A protein surface rich in aromatic and aliphatic side chains, interspersed with charges and backbone polar groups, poses a twofold problem: a binder must cover the hydrophobic parts without stranding the polar ones. The surface here belonged to the bacterial Fe(3+) ions import ATP-binding protein FbpC 2, and the binder was a nanobody. Every structure and every effect on binding was computed, and none was measured.

Target sequence: MENKNIIIHDLIIPHINKKIDIELVRGLNYLRGDNGCGKTLLLDYIAGLRKQKKALIQGNESIIYINQTIFFSDRLLGKDFLMFVYRLDSIKNEKITFENYIKSFYGDSEKSKFVFELIGKQWGMLSCGEKNFLYAVILLSLQREWYILDEPFAFIDETRKKFLWDMIEEKVNVGKGIILTSHEEQEWIEGKAHIIEFTETGIKNYN

Starting nanobody: DVQLVESGGGLVQPGGSLRLSCAASESIFSTDVMAWYRQGPGEQRELVAVIFGERTTLYADSVKGRFTISRDNAKNMVYLLMSNLRPEDTAVYYCNRGDEEPWGQGTQVTVSS

Predicted starting complex, target first:
């Protein structure tokens, strides 16, 4: 039986003058530190977007990076983006599958209906917050072992932030790994997350 | 509209590697969707890899773990690094901005058995 964490040995980040060893555990990992400290660069290595010859990075075979909104063709619908994503992941009956996933959180509520309304709009007609929300919701609906959420709450209203937190909690509850960055620190993160903090001299781990 | 020119294809033995390149005629913004497709003999064009923005990558199951999509927005380039190639990877490879016209001429990849 394999309960894989992500393990990093001997990684070099230019802003840190020593080799970095990190273990990311199943559940919530909160990555914090000042801007320019190497957070994004570390996330690139975790996601497999960068390679470093002498560093070891293991356990990241099933991972998706979710960041702020993207530009998709303005005249295509949100559901066209959904179908594009699901087709690549070989997900059949994409509308039914997505609707059931969304309803698993709030049933036939107004919160669920809001998502279904967004899917029906042209991408160019969505606000920045609506794009960010829909993008994150669709990608979180994919089955992965690890999810990087890099500033996922930017420009999103409080109701939609709650929705995203419920989705994050669901992933944690079913044993997935979450790697989160956010300027919006919450008291509930303390005691629930492994905190990984970048400092000028290295990386500190604490709860 | 943006013209896309694929290159880097060729003949390679099974287990080999190739790096495909896609040059865009105009600037590619970091938020643009870029994708690689392939079309085998007598087959429909199929999506094999996509990059959303700078960092979100998705792969078809048939290429997961063997192919890596990347982009260099400063050079207006998109890449597909293919490793551990198999005969079934033989196809014309195309890059595109999300299944929209116009399509380039593609680049042929042939994996000999």
């Amino acid at each position: 039986m394999e309960n894989k964490n992500i393990i990093i040995h001997d990684l070099i980040i230019p802003h840190i003058n020593k080799k970095i060893d990190i273990e990311l555990v199943r559940g919530l990992n909160y990555l914090r530190g000042d801007n320019g400290c190497g957070k994004t660069l570390l996330l690139d290595y975790i996601a497999g977007l960068r390679k470093q010859k002498k560093a070891l990075i293991q356990g990241n075979e099933s991972i998706i990076y979710i960041n702020q909104t993207i530009f998709f063709s303005d005249r295509l619908l949100g559901k066209d983006f959904l179908m594009f994503v699901y087709r690549l992941d070989s997900i059949k009956n994409e509308k039914i599958t997505f609707e059931n996933y969304i309803k698993s959180f709030y049933g036939d509520s107004e919160k669920s209906k809001f998502v279904f309304e967004l899917i029906g709009k042209q991408w160019g007609m969505l606000s920045c917050g609506e794009k960010n929300f829909l993008y994150a919701v669709i990608l979180l609906s994919l089955q992965r072992e690890w999810y990087i959420l890099d500033e996922p709450f930017a420009f999103i209203d409080e109701t939609r932030k709650k929705f995203l937190w419920d989705m994050i909690e669901e992933k944690v509850n079913v044993g997935k790994g979450i790697i989160l960055t956010s300027h919006e620190e919450q008291e509930w993160i303390e005691g629930k997350a492994h905190i990984i903090e970048f400092t000028e001299t290295g990386i500190k781990n604490y709860n | 509209d943006v013209q896309l020119v694929e290159s880097g294809g060729g003949l390679v033995q099974p287990g080999g590697s190739l790096r495909l390149s896609c040059a865009a005629s105009e600037s590619i913004f970091s938020t643009d969707v870029m994708a690689w497709y392939r079309q085998g003999p007598g087959e429909q064009r199929e999506l094999v890899a996509v990059i959303f923005g700078e960092r979100t990558t998705l792969y078809a199951d048939s290429v997961k773990g063997r192919f890596t999509i990347s982009r260099d927005n400063a050079k207006n380039m998109v890449y597909l690094l293919m490793s551990n190639l198999r005969p079934e990877d033989t196809a014309v490879y195309y890059c595109n901005r999300g299944d929209e016209e116009p399509w380039g001429q593609g680049t042929q990849v042939t994996v000999s058995s």

Residues were numbered sequentially along each chain, without an antibody scheme. In the starting model, the binder's CDR1 lay against target Ile70, Phe71, Phe72 and Phe84. CDR2 stretched from target Asp44 and Leu49, across the Ile64–Tyr65 strand, to Phe81, Phe84, Val85, Leu88 and Tyr135. Each round made substitutions in the incumbent, the best binder so far, and was judged against it.

Round 1 introduced Thr31Ser/Gly53Tyr/Thr56Trp, and predicted affinity was much lower. The variant could not be placed reliably on the target. In CDR2, Thr56 had hydrogen-bonded to the target's Tyr65 backbone and to Asn67 and Tyr135, an arrangement that bulky tryptophan would be unlikely to reproduce. Its share of the loss could not be separated from the other substitutions.

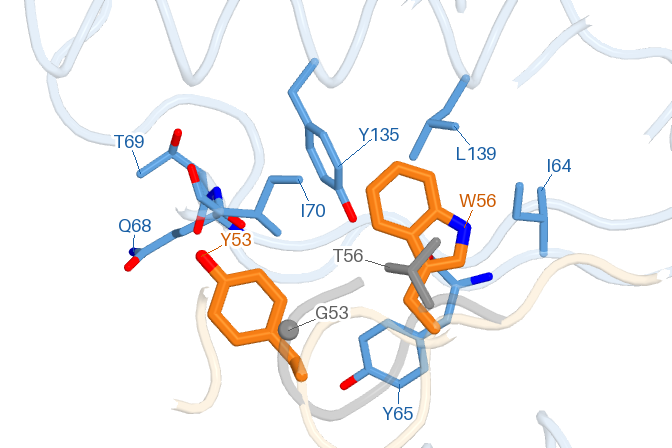
Thr56Trp and Gly53Tyr overlaid on the earlier pose near target Ile64, Tyr65, Ile70 and Tyr135, with old side chains gray, new ones orange and target residues blue. Here and below, any dashes link polar atoms that lie close in one sampled model; the text follows the consensus of the predictions, so the two can differ.

Round 2 tested Arg55Ile in CDR2, which gave much lower predicted affinity. Arginine had formed a salt bridge with target Asp44 while lying against Leu49 and Tyr65. Isoleucine offered neither that reach nor the charge, a plausible reason why no dependable binding geometry emerged.

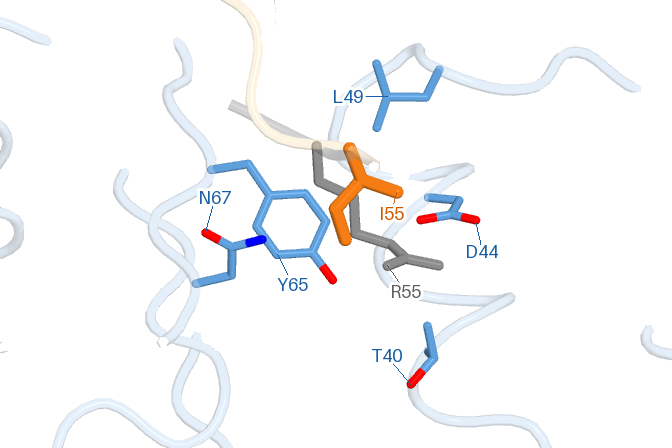
Arg55Ile beside target Asp44, Leu49 and Tyr65.

In round 3, Gly98Tyr raised predicted affinity and became the incumbent. This CDR3 glycine had only grazed target Phe84, whereas tyrosine packed against Phe72, Leu76 and Phe84, apparently filling a vacant hydrophobic space. In CDR1, Asp32 gained a hydrogen bond to the target's Phe71 backbone, while Thr31 lost its packing.

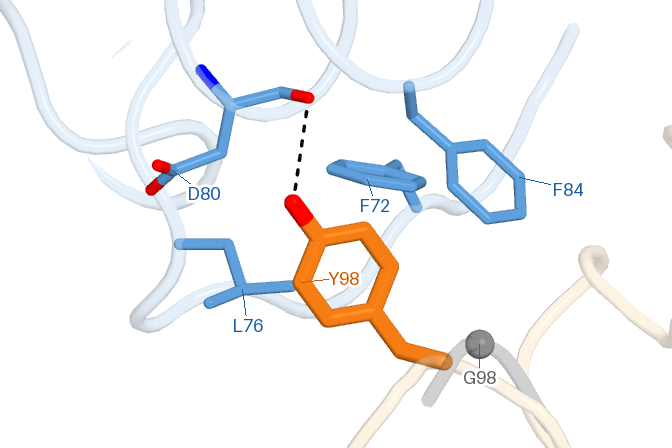
Gly98Tyr with target Phe72, Leu76, Asp80 and Phe84.

Round 4 brought Glu100Tyr, and predicted affinity was lower. In the incumbent, this CDR3 glutamate formed a salt bridge with target Arg75; tyrosine found no stable partner, and the hydrogen bond from binder Asp32 also disappeared. A charge pair seemed to have been surrendered for nothing in this setting.

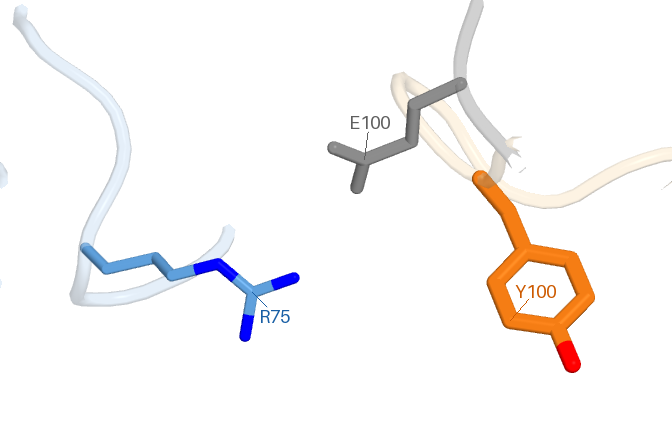
Glu100Tyr near target Arg75.

With Arg55Glu in round 5, predicted affinity fell steeply. The reversal would put a carboxylate where arginine had paired with target Asp44, presumably turning attraction into repulsion, and the modelled complex became uncertain.

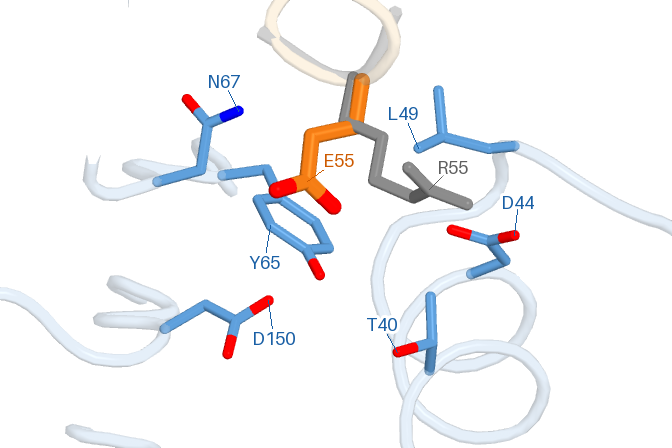
Arg55Glu overlaid on the earlier pose near target Asp44, Leu49, Tyr65 and Asp150.

Round 6 tried Arg55Val, for which predicted affinity was lower. Valine still packed on target Leu49 and Tyr65 and added Asn67, but the salt bridge was gone, suggesting that packing alone was insufficient. The contacts did not explain why valine cost less than isoleucine had in the earlier background.

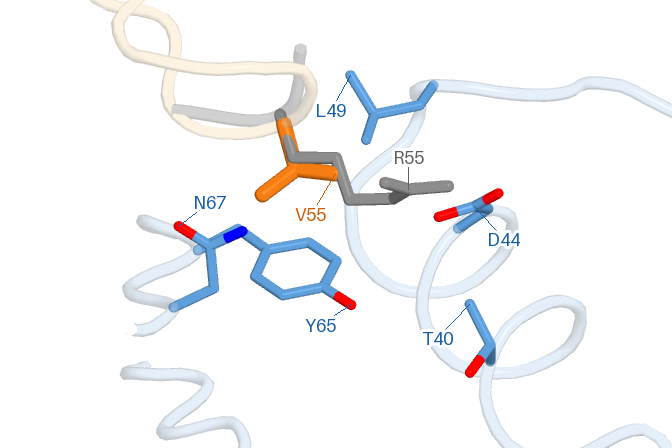
Arg55Val among target Asp44, Leu49, Tyr65 and Asn67.

Round 7 combined Phe29Ser/Thr56Asn/Tyr98Ala, with much lower predicted affinity. Asn56 kept the hydrogen bond to target Tyr135 but lost those to the Tyr65 backbone and Asn67, along with the packing on Ile64. Ala98 gave up tyrosine's hydrophobic contacts and merely brushed Phe84. Either loss could have mattered, while CDR1 position 29 had no persistent contact before or after.

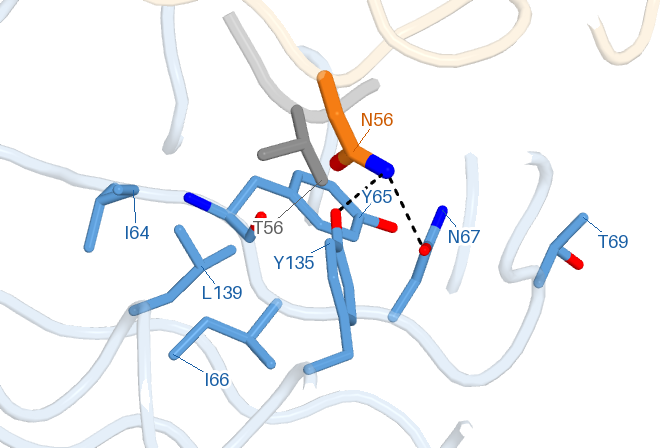
Thr56Asn with target Ile64, Tyr65, Asn67 and Tyr135.

In round 8, Thr31Asn/Val50Ala/Asp99Gly gave higher predicted affinity, and the whole set was carried forward. Thr31 had been disengaged, but Asn31 packed on target Phe71 and formed a backbone-to-backbone hydrogen bond with it. Binder Phe29 also reached Phe71, while Asp32 let go. In CDR2, Ala50 kept target Phe84 but lost Leu88, and CDR3 position 99 stayed out of contact. The rearranged CDR1 may have helped, although no substitution was isolated.

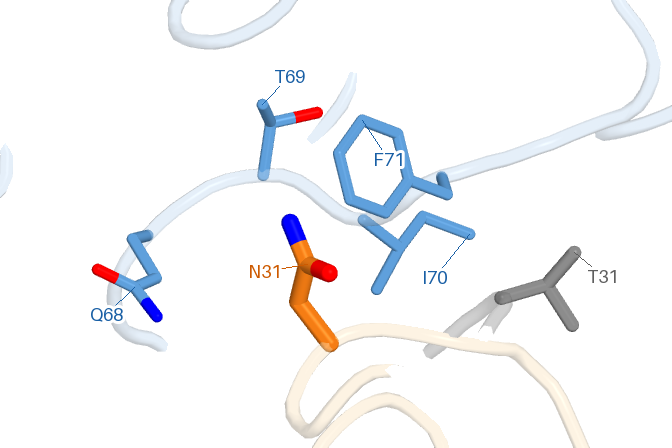
Thr31Asn near target Ile70 and Phe71, with the old binder overlaid on the new pose.

Predicted affinity for round 9, Phe29Asn/Ala50Ile/Tyr59Trp, was much lower. Asn29 still packed on target Phe71, Ile50 regained Leu88 alongside Phe84, and Trp59 in CDR2 only skimmed Leu88 and Asp89. These contacts did not account for the decline, and extra hydrophobic bulk was evidently no guarantee of a better fit.

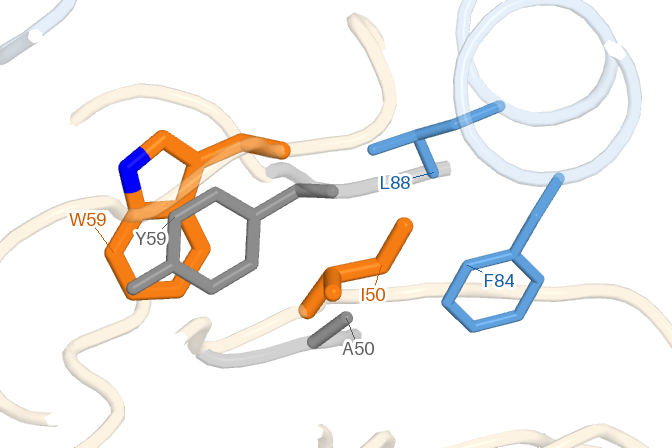
Ala50Ile and Tyr59Trp beside target Phe84 and Leu88.

Round 10 applied Gly53Tyr alone, and predicted affinity was again much lower. Glycine had lain lightly against target Ile70, and tyrosine made only glancing contact with Asn67, Gln68 and Ile70. No lost interaction explained the result; the CDR2 loop may have needed glycine's small size or backbone freedom.

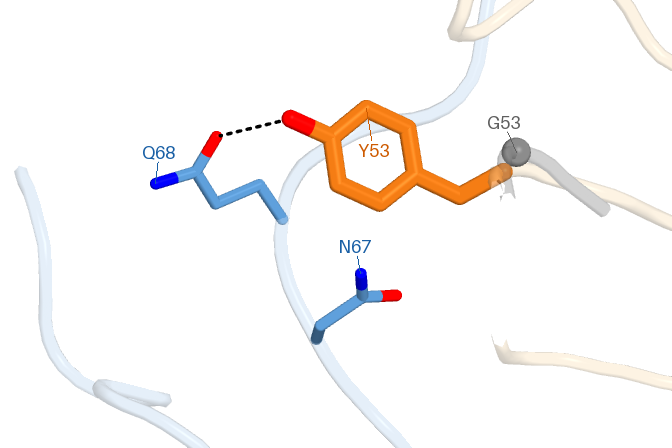
Gly53Tyr near target Asn67 and Gln68.

Round 11, Phe52Val/Thr56Leu/Thr57Phe, lowered predicted affinity. Phe52 had sat among target Phe81, Phe84, Val85 and Tyr135, whereas the shorter valine packed only on Ile70. Leu56 contacted Ile64, Tyr135 and Leu139 but lost threonine's hydrogen bonds. Phe57 gained packing on Leu49, which apparently did not offset these losses within CDR2.

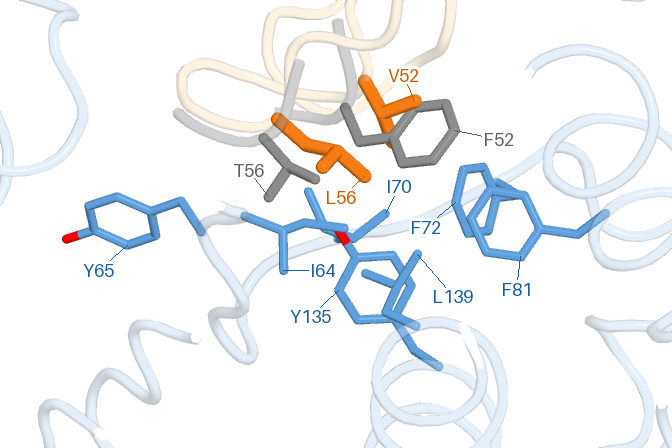
Thr56Leu and Phe52Val with target Ile64, Tyr65, Ile70, Phe81 and Tyr135.

Round 12 introduced Thr57Trp/Tyr59Leu/Arg97Gln, and predicted affinity dropped sharply. The original residues had been marginal to the interface, just reaching target Leu49, Leu88 and Phe84, respectively. The variant had no trustworthy pose, and such faint contacts left the cause unclear.

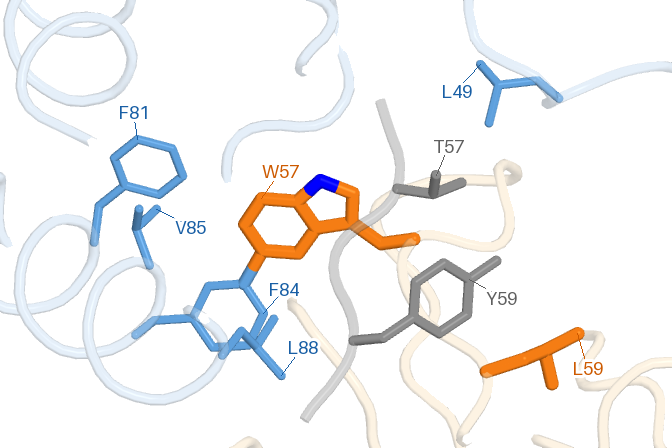
Thr57Trp and Tyr59Leu near target Leu49, Phe84 and Leu88.

For Asp32Glu/Arg55Trp/Leu58Lys in round 13, predicted affinity was much lower. No reliable complex was obtained. Tryptophan could not replace the salt bridge to target Asp44, and lysine would bring a charge to where Leu58 had packed on Val85 and Leu88. Both were plausible liabilities, whereas Asp32 had only brushed target Phe71.

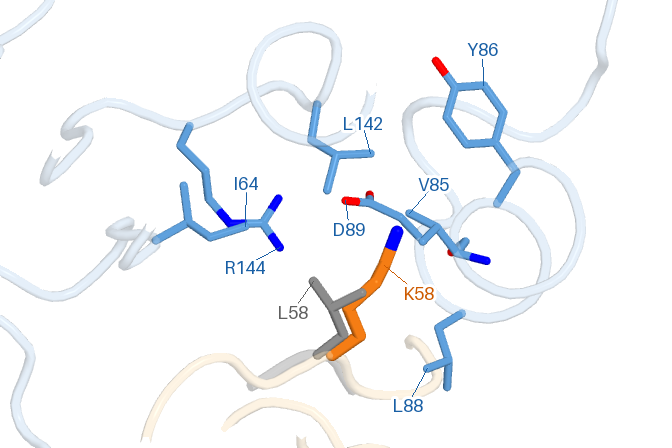
Leu58Lys overlaid on the earlier pose near target Val85, Leu88 and Arg144.

Round 14 combined Phe52Leu/Thr57Ile/Glu100Tyr; predicted affinity was higher, and this variant became the incumbent. Leu52 retained target Phe81 and Tyr135, though not Phe84 or Val85. Ile57 packed on Leu49, and Tyr100 on Phe72 and Ser73. Elsewhere, binder Ala35 met target Phe84, and Tyr98 gained hydrogen bonds to the backbone of Asp80 and Phe81. Unlike in round 4, Glu100 had no salt bridge to lose, which may explain why tyrosine was now accommodated, but the gain belonged to the set as a whole.

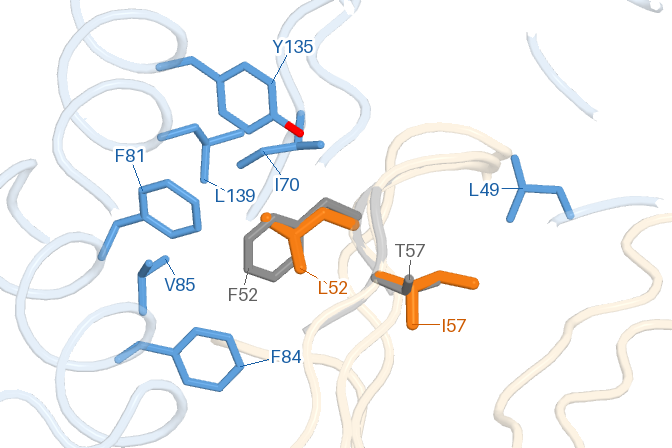
Phe52Leu and Thr57Ile with target Leu49, Phe81, Phe84 and Tyr135.

In round 15, Val33Asp/Arg55Thr/Tyr98Val led to much lower predicted affinity. In CDR1, Asp33 exchanged valine's packing on target Ile70 and Phe84 for Phe72, leaving a charge in hydrophobic surroundings. Thr55 lost the Asp44 salt bridge. Val98 kept Phe72 and Phe84 but lost Leu76, Phe81 and the hydrogen bonds to the target backbone. Any of these could have contributed.

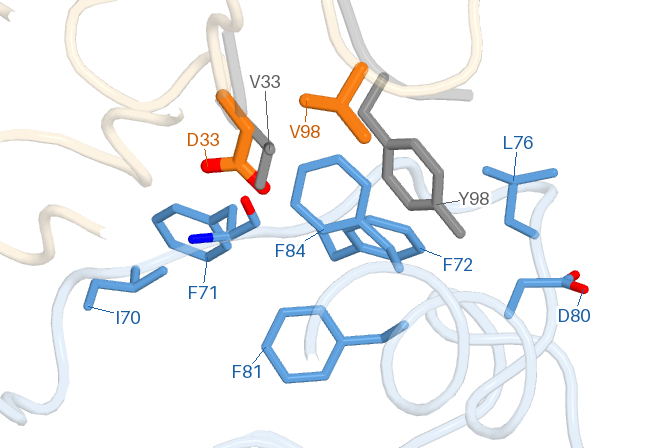
Tyr98Val and Val33Asp among target Ile70, Phe72, Leu76, Phe81 and Phe84.

Round 16 tested Arg55Phe, and predicted affinity was far below the incumbent's. The ring packed on target Leu49, Tyr65 and Asn67 but could not pair with Asp44. Binder Leu52 also lost target Tyr135, and Tyr100 lost Phe72. As with valine, hydrophobic contact appeared unable to replace the charge.

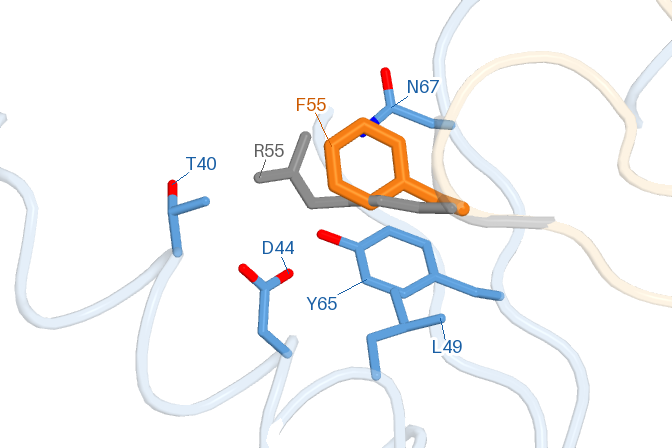
Arg55Phe beside target Asp44, Leu49, Tyr65 and Asn67.

Ala35Lys, in round 17, made predicted affinity much lower. The CDR1 alanine had packed against target Phe84, and the variant yielded no convincing pose. A long, charged side chain was probably too large and too polar for that position.

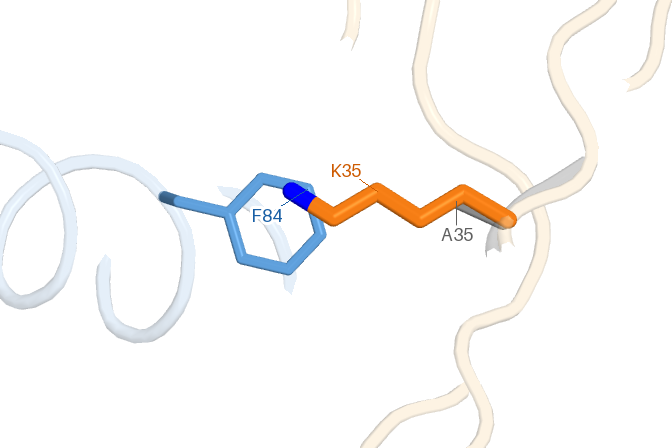
Ala35Lys overlaid on the earlier pose next to target Phe84.

Round 18 introduced Thr56Pro/Tyr98Glu/Tyr100Arg, with much lower predicted affinity. Proline lacks the hydroxyl and backbone NH available to Thr56 for bonding with target Tyr65 and Tyr135. The other substitutions put charges where aromatic rings had covered target Phe72 and its neighbors. The complex could not be modelled with confidence, so these effects remained unseparated.

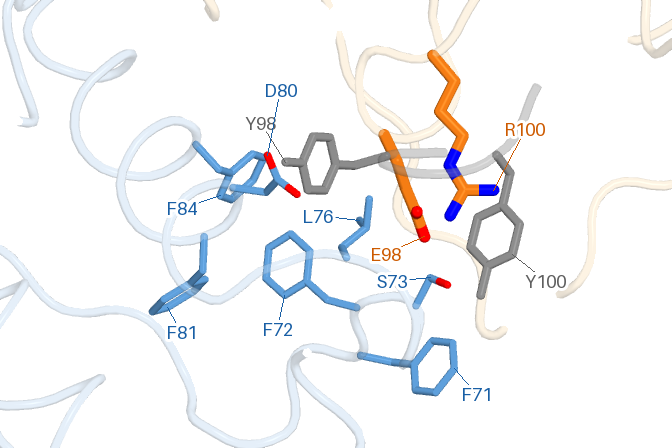
Tyr98Glu and Tyr100Arg near target Phe72, Ser73, Leu76, Asp80 and Phe84.

The best design overall came from round 14 and carried Thr31Asn/Val50Ala/Phe52Leu/Thr57Ile/Gly98Tyr/Asp99Gly/Glu100Tyr. Its predicted affinity was much higher than that of the starting nanobody, and its interface was modelled with confidence.

Final nanobody: DVQLVESGGGLVQPGGSLRLSCAASESIFSNDVMAWYRQGPGEQRELVAAILGERTILYADSVKGRFTISRDNAKNMVYLLMSNLRPEDTAVYYCNRYGYEPWGQGTQVTVSS

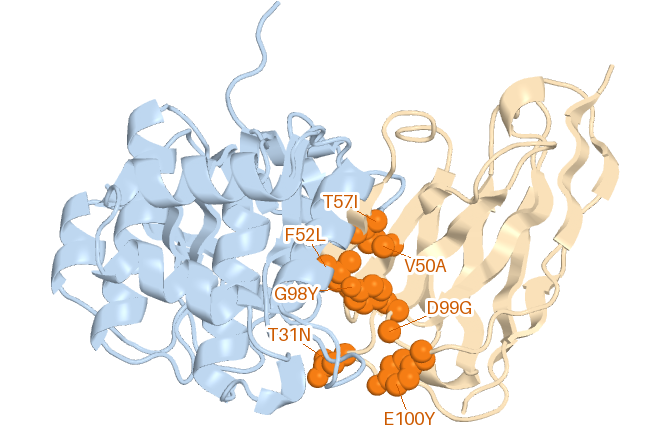
The final complex, with the target pale blue, the binder pale orange and side chains that differ from the start as orange spheres.

Taken together, the predictions favored a closely fitted hydrophobic face with specific polar anchors. The clearest preferences were for binder Arg55, pairing with target Asp44, and Tyr98, packing among target Phe72, Leu76, Phe81 and Phe84 while hydrogen-bonding to the backbone. Threonine at binder position 56, bonded to the target's Tyr65 backbone and Tyr135, also appeared preferable, although it was only ever replaced in combination.

Around these anchors, the favored binder presented small or medium nonpolar side chains to target Phe84 and its neighbors, through Val33, Ala35, framework Leu47, Ala50, Leu52 and Leu58. Binder Asn31 against target Phe71, Ile57 against Leu49 and Tyr100 against Phe72 completed the interface, though each arrived in a group, and Tyr100 was unfavorable when tried alone earlier. The predictions argued against removing or reversing the charge at binder position 55, replacing Gly53 with a bulky ring, shrinking Tyr98, and introducing charges against the target's hydrophobic patch.